The target is a cupin domain protein from Gammaproteobacteria, annotated as an (S)-ureidoglycine aminohydrolase: MEYIELLSVDGVSTFKKQKIASKIHEPLGDYSEPFQVRQLFFREFDEHRVFDWHCAPRAQFIFYLAGEVKITTSSGEQHTFRAGDILLAKDLCGKGHVSETLTPGRAVIAVLDHNPADGRQ

The starting design is a 75-residue minibinder: GEEEYLTYTVYLEDKDGNELPLTVEVPKEFEALSIYVIAERLMDFAKENPDLVKPGDRFVAYRPNGEFVMRLKQN

Here is the predicted structure of the unmutated complex.
Amino acid sequence: MEYIELLSVDGVSTFKKQKIASKIHEPLGDYSEPFQVRQLFFREFDEHRVFDWHCAPRAQFIFYLAGEVKITTSSGEQHTFRAGDILLAKDLCGKGHVSETLTPGRAVIAVLDHNPADGRQ
Amino acid sequence: GEEEYLTYTVYLEDKDGNELPLTVEVPKEFEALSIYVIAERLMDFAKENPDLVKPGDRFVAYRPNGEFVMRLKQN
């Protein structure tokens, strides 16, 4: 299962293509290792909302269910997330990113049980 | 965690680079939504203080640990 990782590299938010490895093999399906989630949020968003330069508030998976969201980094990289796309936002420091909702949509946010590098544990 | 709130330091910066320090408190349970909570509070502050916040000014917010977390430009 593929996802996009957004992380800070030398203060610049960077996209990396990643893959969740299958660890548990069963007759009816293959499963990853378990992830520890501290909070789960369900998000509905309106079109054409721009969130100016910001860092991820915590390390979190975002599962896009509907709509289109464009993320731009300080290097000029862009990625548009759509239904079925998975983002791991972990650019907790640096210049951050700009996010723009291109359409109305829905997402699920799974906040990871993060290490203390974010300074809140 | 024993703290009920996280305190963010915010600077209101004008186009000449002058800064006014502010604070925004976010309940700890809403840390993952802090970007939205801070933005809403700063928009309310701007509406309530038109003599202090001019079009083109910006807010720059920092985490409790001093790291940059967000920027908001006033229209």

The site centers on a target loop running from D52 to R58, with Q39, F41, F51, V111 and the loop around L92 nearby. The binder lays its fourth strand along target W53 to C55, while its first helix and the preceding loop cover neighboring side chains. Nothing here was made or tested, so all structures and binding effects are predictions. Each variant is compared with the baseline, the best design up to that point.

What happens with L6->N in the binder's first strand and Y36->W in its first helix? Predicted affinity falls. Y36 hydrogen-bonds to target R43 and rests against F51, whereas tryptophan loses the bond and only grazes F51. Position 6 makes no lasting contact either way, but asparagine could unsettle the strand, so either change may be responsible.

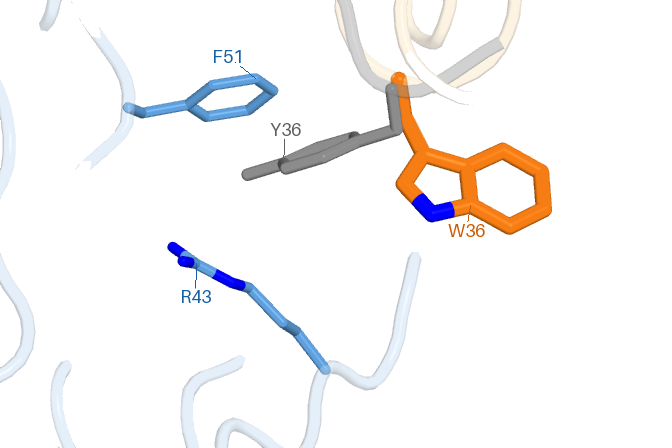
Y36->W near target R43 and F51, with the old side chain in gray, the new one in orange and target residues in blue. These views use one predicted model apiece and draw its polar contacts as dashes; some don't hold up in repeat predictions, and the text doesn't count them.

How does L33->F fare, in the loop before the helix? It lowers predicted affinity. Both side chains lie against target F41, so the contacts show no clear cause. A rigid ring may simply fit this spot less well than leucine.

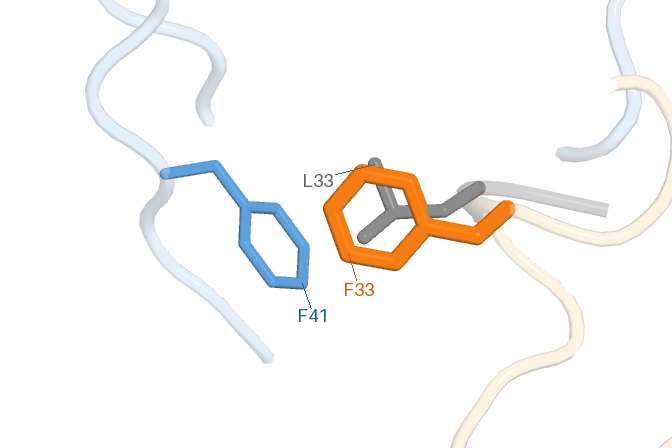
L33->F beside target F41.

What about F45->Y, farther along the helix? Predicted affinity rises, and this variant becomes the baseline. Neither residue holds a contact with the target, but binder R58 gains a salt bridge to target D52, and binder F68 now meets target H54. Any effect of the added hydroxyl is probably indirect.

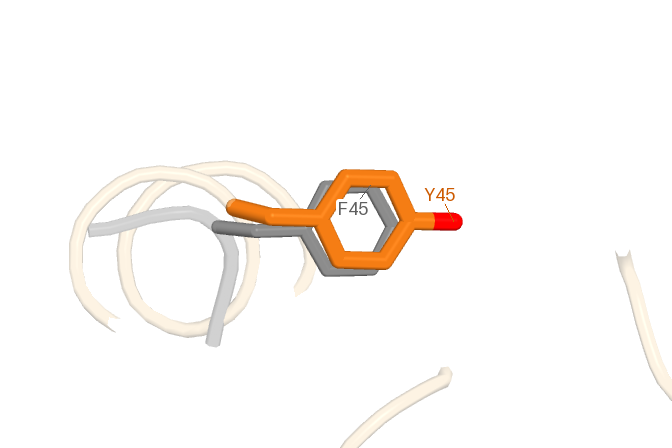
F45->Y, with no target residue close enough to draw.

What does I35->V do near the start of the helix? Predicted affinity drops. Valine, one carbon shorter, still touches target H54, but the newly gained contacts of binder R58 and F68 disappear. The smaller side chain may let the binder settle differently.

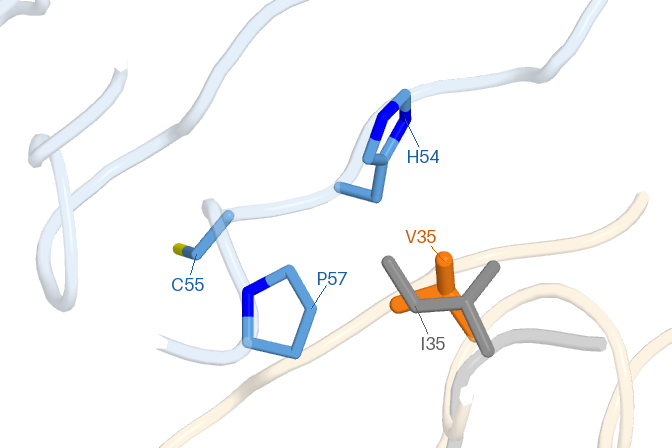
I35->V with target H54, C55 and P57.

And M70->V, in the fourth strand? The fall in predicted affinity is large. Valine keeps methionine's contact with target H54 and adds F51, while binder R58 loses its salt bridge to target D52. Perhaps a short, branched side chain fills this space less well than a long, flexible one.

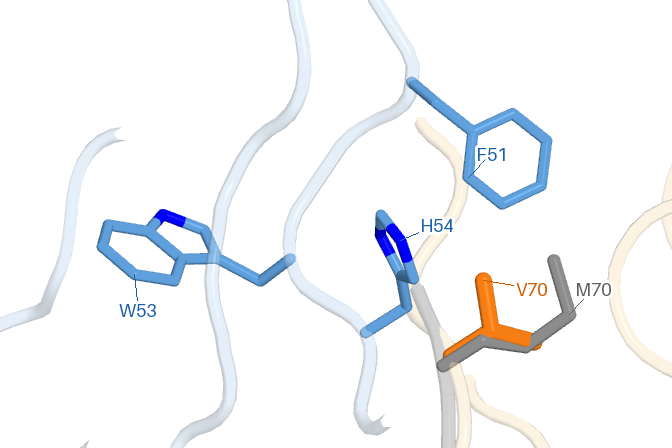
M70->V with target F51, W53 and H54.

Next door, what comes of V69->K? Predicted affinity falls sharply. V69 pairs with target C55 through backbone hydrogen bonding, and with lysine the binder can no longer be placed reliably. Lysine has the same backbone groups, so the likely trouble is its long, charged side chain near nonpolar C55 and P57.

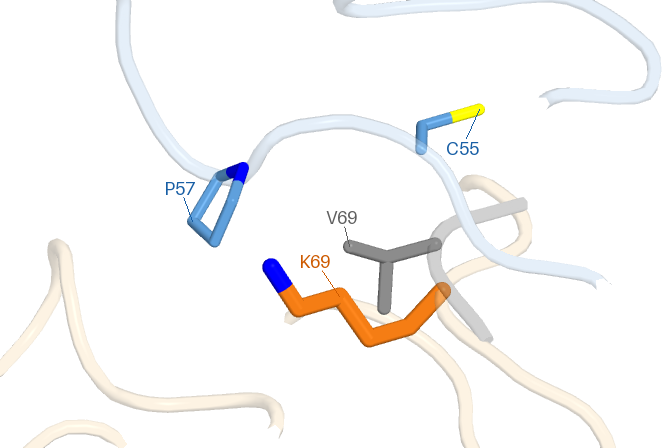
V69->K with target C55 and P57.

How do L33->Q and I35->M work together, in the loop and helix? They bring a steep fall in predicted affinity. In the baseline, L33 covers target F41 and I35 meets H54, but this variant's position on the target is uncertain. A polar amide may suit F41 poorly, though methionine's different shape could matter too.

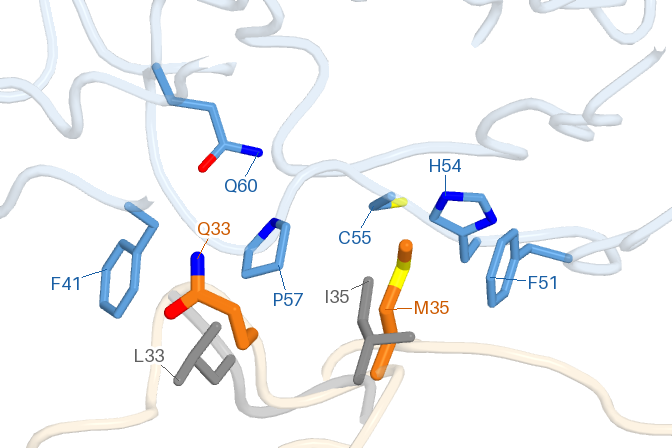
L33->Q and I35->M with target F41, F51, H54, C55, P57 and Q60.

Back on the fourth strand, what does R71->Q do? It raises predicted affinity and is carried forward. Glutamine keeps the backbone pairing with target W53, nestles against W53 and D52, and hydrogen-bonds to D52. Binder K73 also gains a backbone hydrogen bond to that aspartate. These gains appear to outweigh losing binder R58's salt bridge and binder F68's contact with target H54.

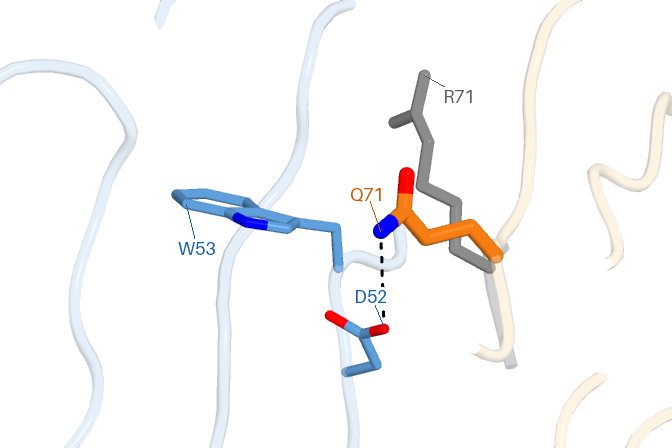
R71->Q with target D52 and W53.

What follows from pairing Y36->Q in the helix with V69->L in the strand? Predicted affinity rises, and both changes join the baseline. The contacts do not explain why. Q36 gives up the hydrogen bond to target R43 and only brushes F51, while L69 keeps the backbone pairing with C55. Binder I35 also loses touch with target F51, and binder K73 with target D52. Neither change can be credited alone.

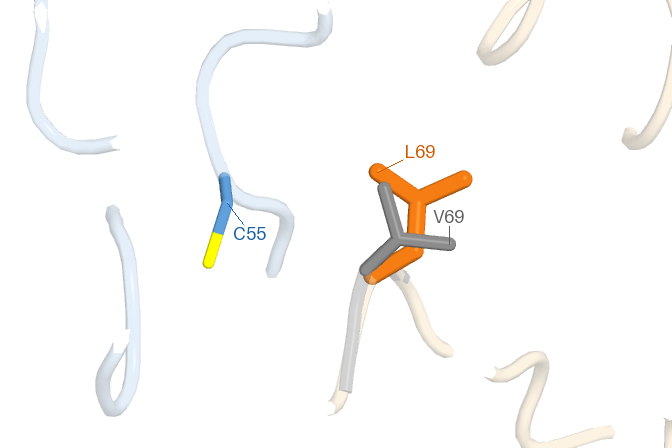
V69->L beside target C55.

What if F68->L, just before the strand, accompanies Q71->R? Predicted affinity goes down. F68 lies against target W53 and C55, but leucine only skims C55 and G94. Arginine loses glutamine's hydrogen bond to target D52 and brings a positive charge close to K95. Both changes plausibly cost something, despite new contacts from binder Q36, L72 and K73.

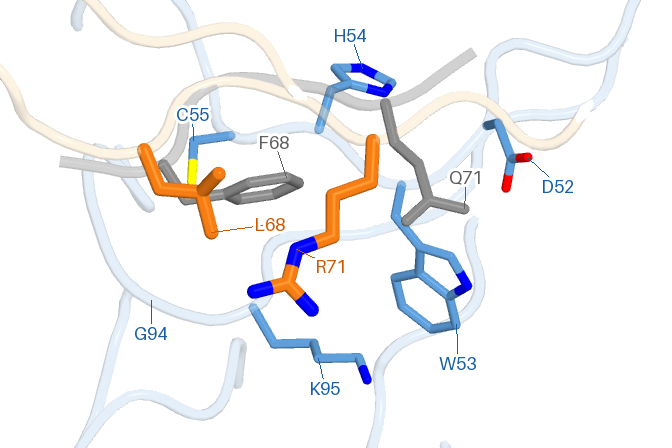
F68->L and Q71->R with target D52, W53, H54, C55, G94 and K95.

What is the effect of A32->W, in the loop before the helix? Predicted affinity falls a long way. Alanine sits against target V111. Tryptophan touches both V111 and F41, but binder L33 loses its own contact with F41, which suggests that the bulky ring crowds out its neighbor.

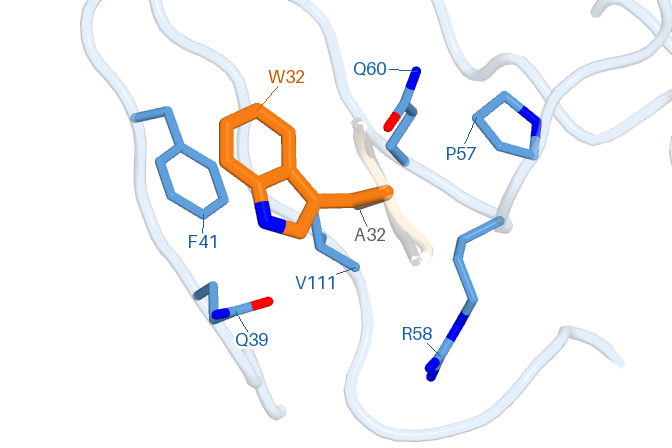
A32->W with target Q39, F41, P57, R58, Q60 and V111.

How does I35->V behave on the current baseline? This time predicted affinity holds about level, and isoleucine stays. Both residues touch target H54 and P57, while binder F30 picks up target F41 and binder K73 regains its backbone bond to target D52. The cost of valine seems to depend on the surrounding design.

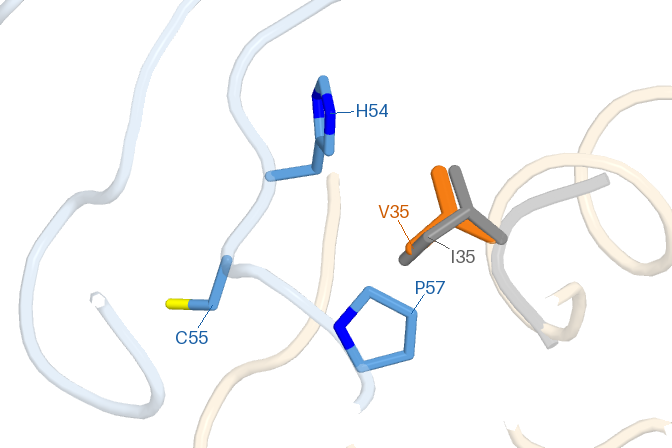
I35->V with target H54, C55 and P57.

What about S34->I, at the start of the helix? Predicted affinity declines. Isoleucine makes fuller contact with target P57 than serine does, but binder F68 loses touch with target C55. Serine often caps the start of a helix, a role isoleucine cannot fill, and that may also contribute.

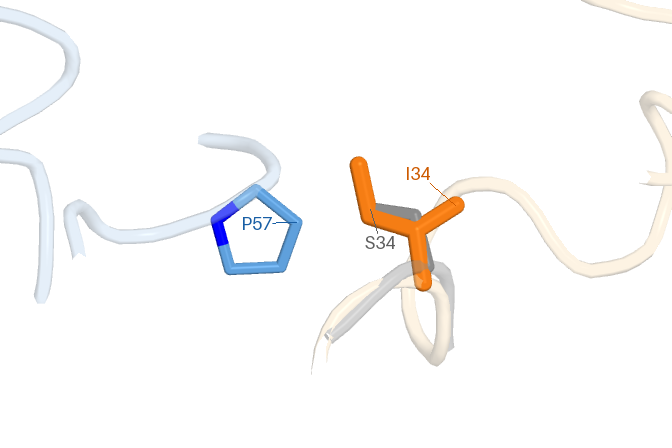
S34->I beside target P57.

What does E67->Q do in the loop before the fourth strand? It leaves predicted affinity about the same and is not kept. Either residue makes only glancing contact with target L92 and C93, so the charge here appears to matter little.

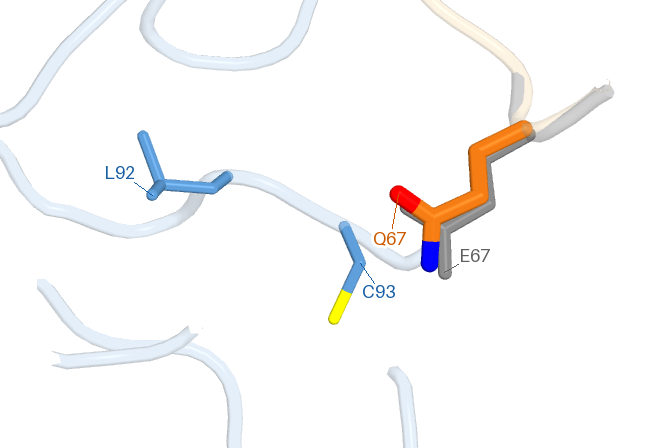
E67->Q with target L92 and C93.

And the two strand changes L6->I and L69->I? Predicted affinity is essentially unchanged, so the baseline stands. Position 6 still has no lasting contact. I69 keeps the backbone pairing with target C55 and reaches P57, and binder Q36 settles against target F51, with no evident net benefit.

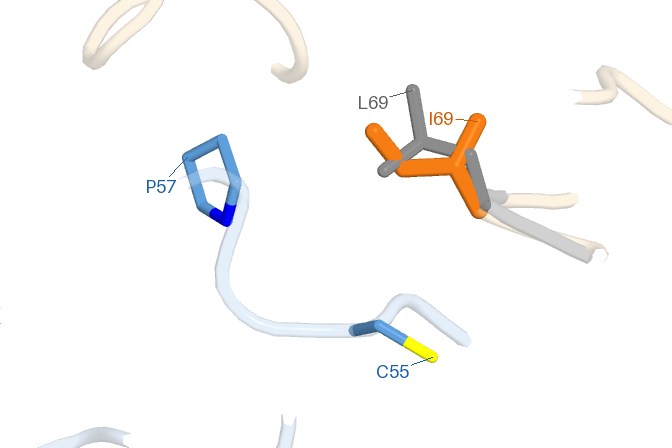
L69->I with target C55 and P57.

How does the loop change E29->N turn out? Predicted affinity hardly moves, and glutamate remains. Both residues make a backbone hydrogen bond to target Q39, which probably explains the tolerance for a shorter, neutral side chain.

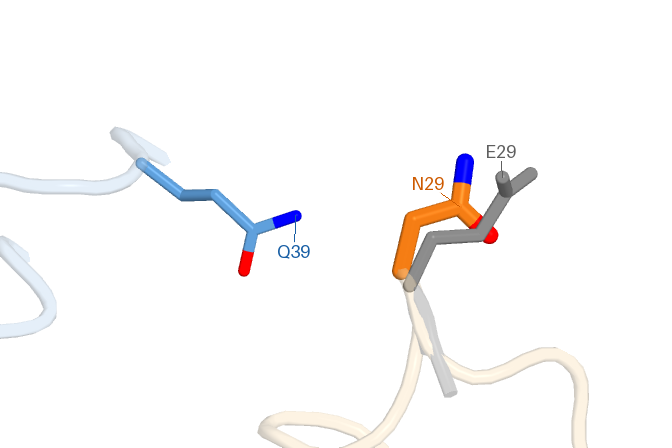
E29->N beside target Q39.

What happens when I35->E in the helix is combined with Q71->N in the strand? Predicted affinity plunges, and no dependable binding arrangement emerges. Glutamate puts a charge where isoleucine met target H54 and P57, and asparagine may be too short to reproduce glutamine's contacts with D52 and W53. Their effects cannot be separated.

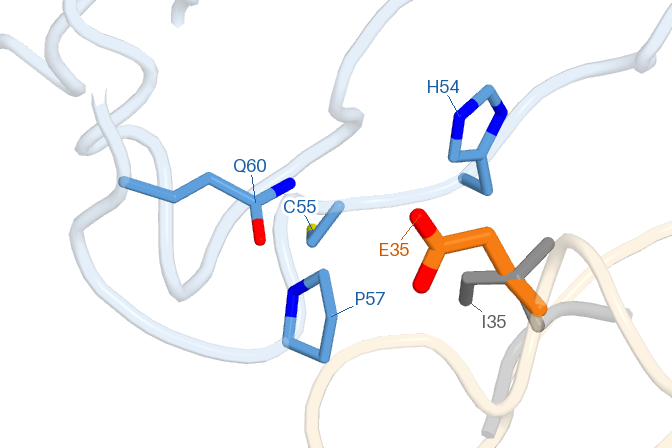
I35->E with target H54, C55, P57 and Q60.

The best design overall carries Y36->Q, F45->Y, V69->L and R71->Q. Its interface is modeled with confidence, and its predicted affinity is far above that of the starting design: GEEEYLTYTVYLEDKDGNELPLTVEVPKEFEALSIQVIAERLMDYAKENPDLVKPGDRFVAYRPNGEFLMQLKQN

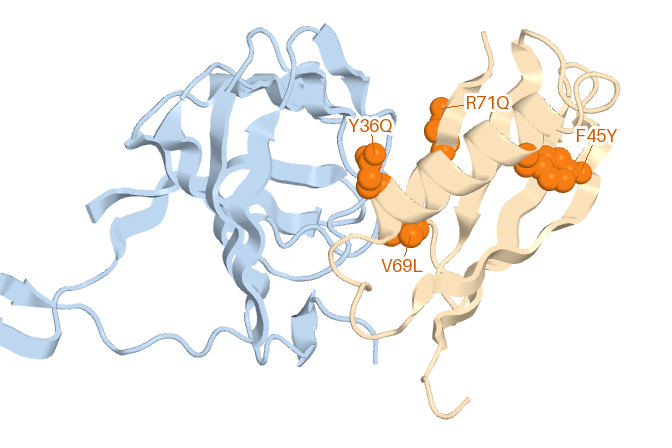
The final complex, with the target in pale blue, the binder in pale orange and side chains that differ from the start as orange spheres.

The predictions favor a binder whose strand pairs with the backbone of target W53 and C55. Along that stretch, they prefer an aromatic residue at 68, a nonpolar one such as leucine or isoleucine at 69, methionine at 70 against target H54, and glutamine at 71 to engage target D52. The other side of the interface favors modest nonpolar side chains: alanine at 32 against target V111, leucine at 33 against F41, and isoleucine at 35 against H54 and P57.

Around this core, binder E31 forms a salt bridge with target R58, and binder R63 hydrogen-bonds to the backbone of target A56, P57 and L92, though neither was varied. Tyrosine at 45 seems to help from outside the interface, and positions 29 and 67 accept neutral amides.

The predictions argue against bulky rings at 32 or 33, isoleucine at 34, lysine at 69 and valine at 70. Polar or charged residues at 33 and 35 also look risky, though they appear only in paired changes. An extra contact is not enough by itself, since several variants gain one and still lose predicted affinity.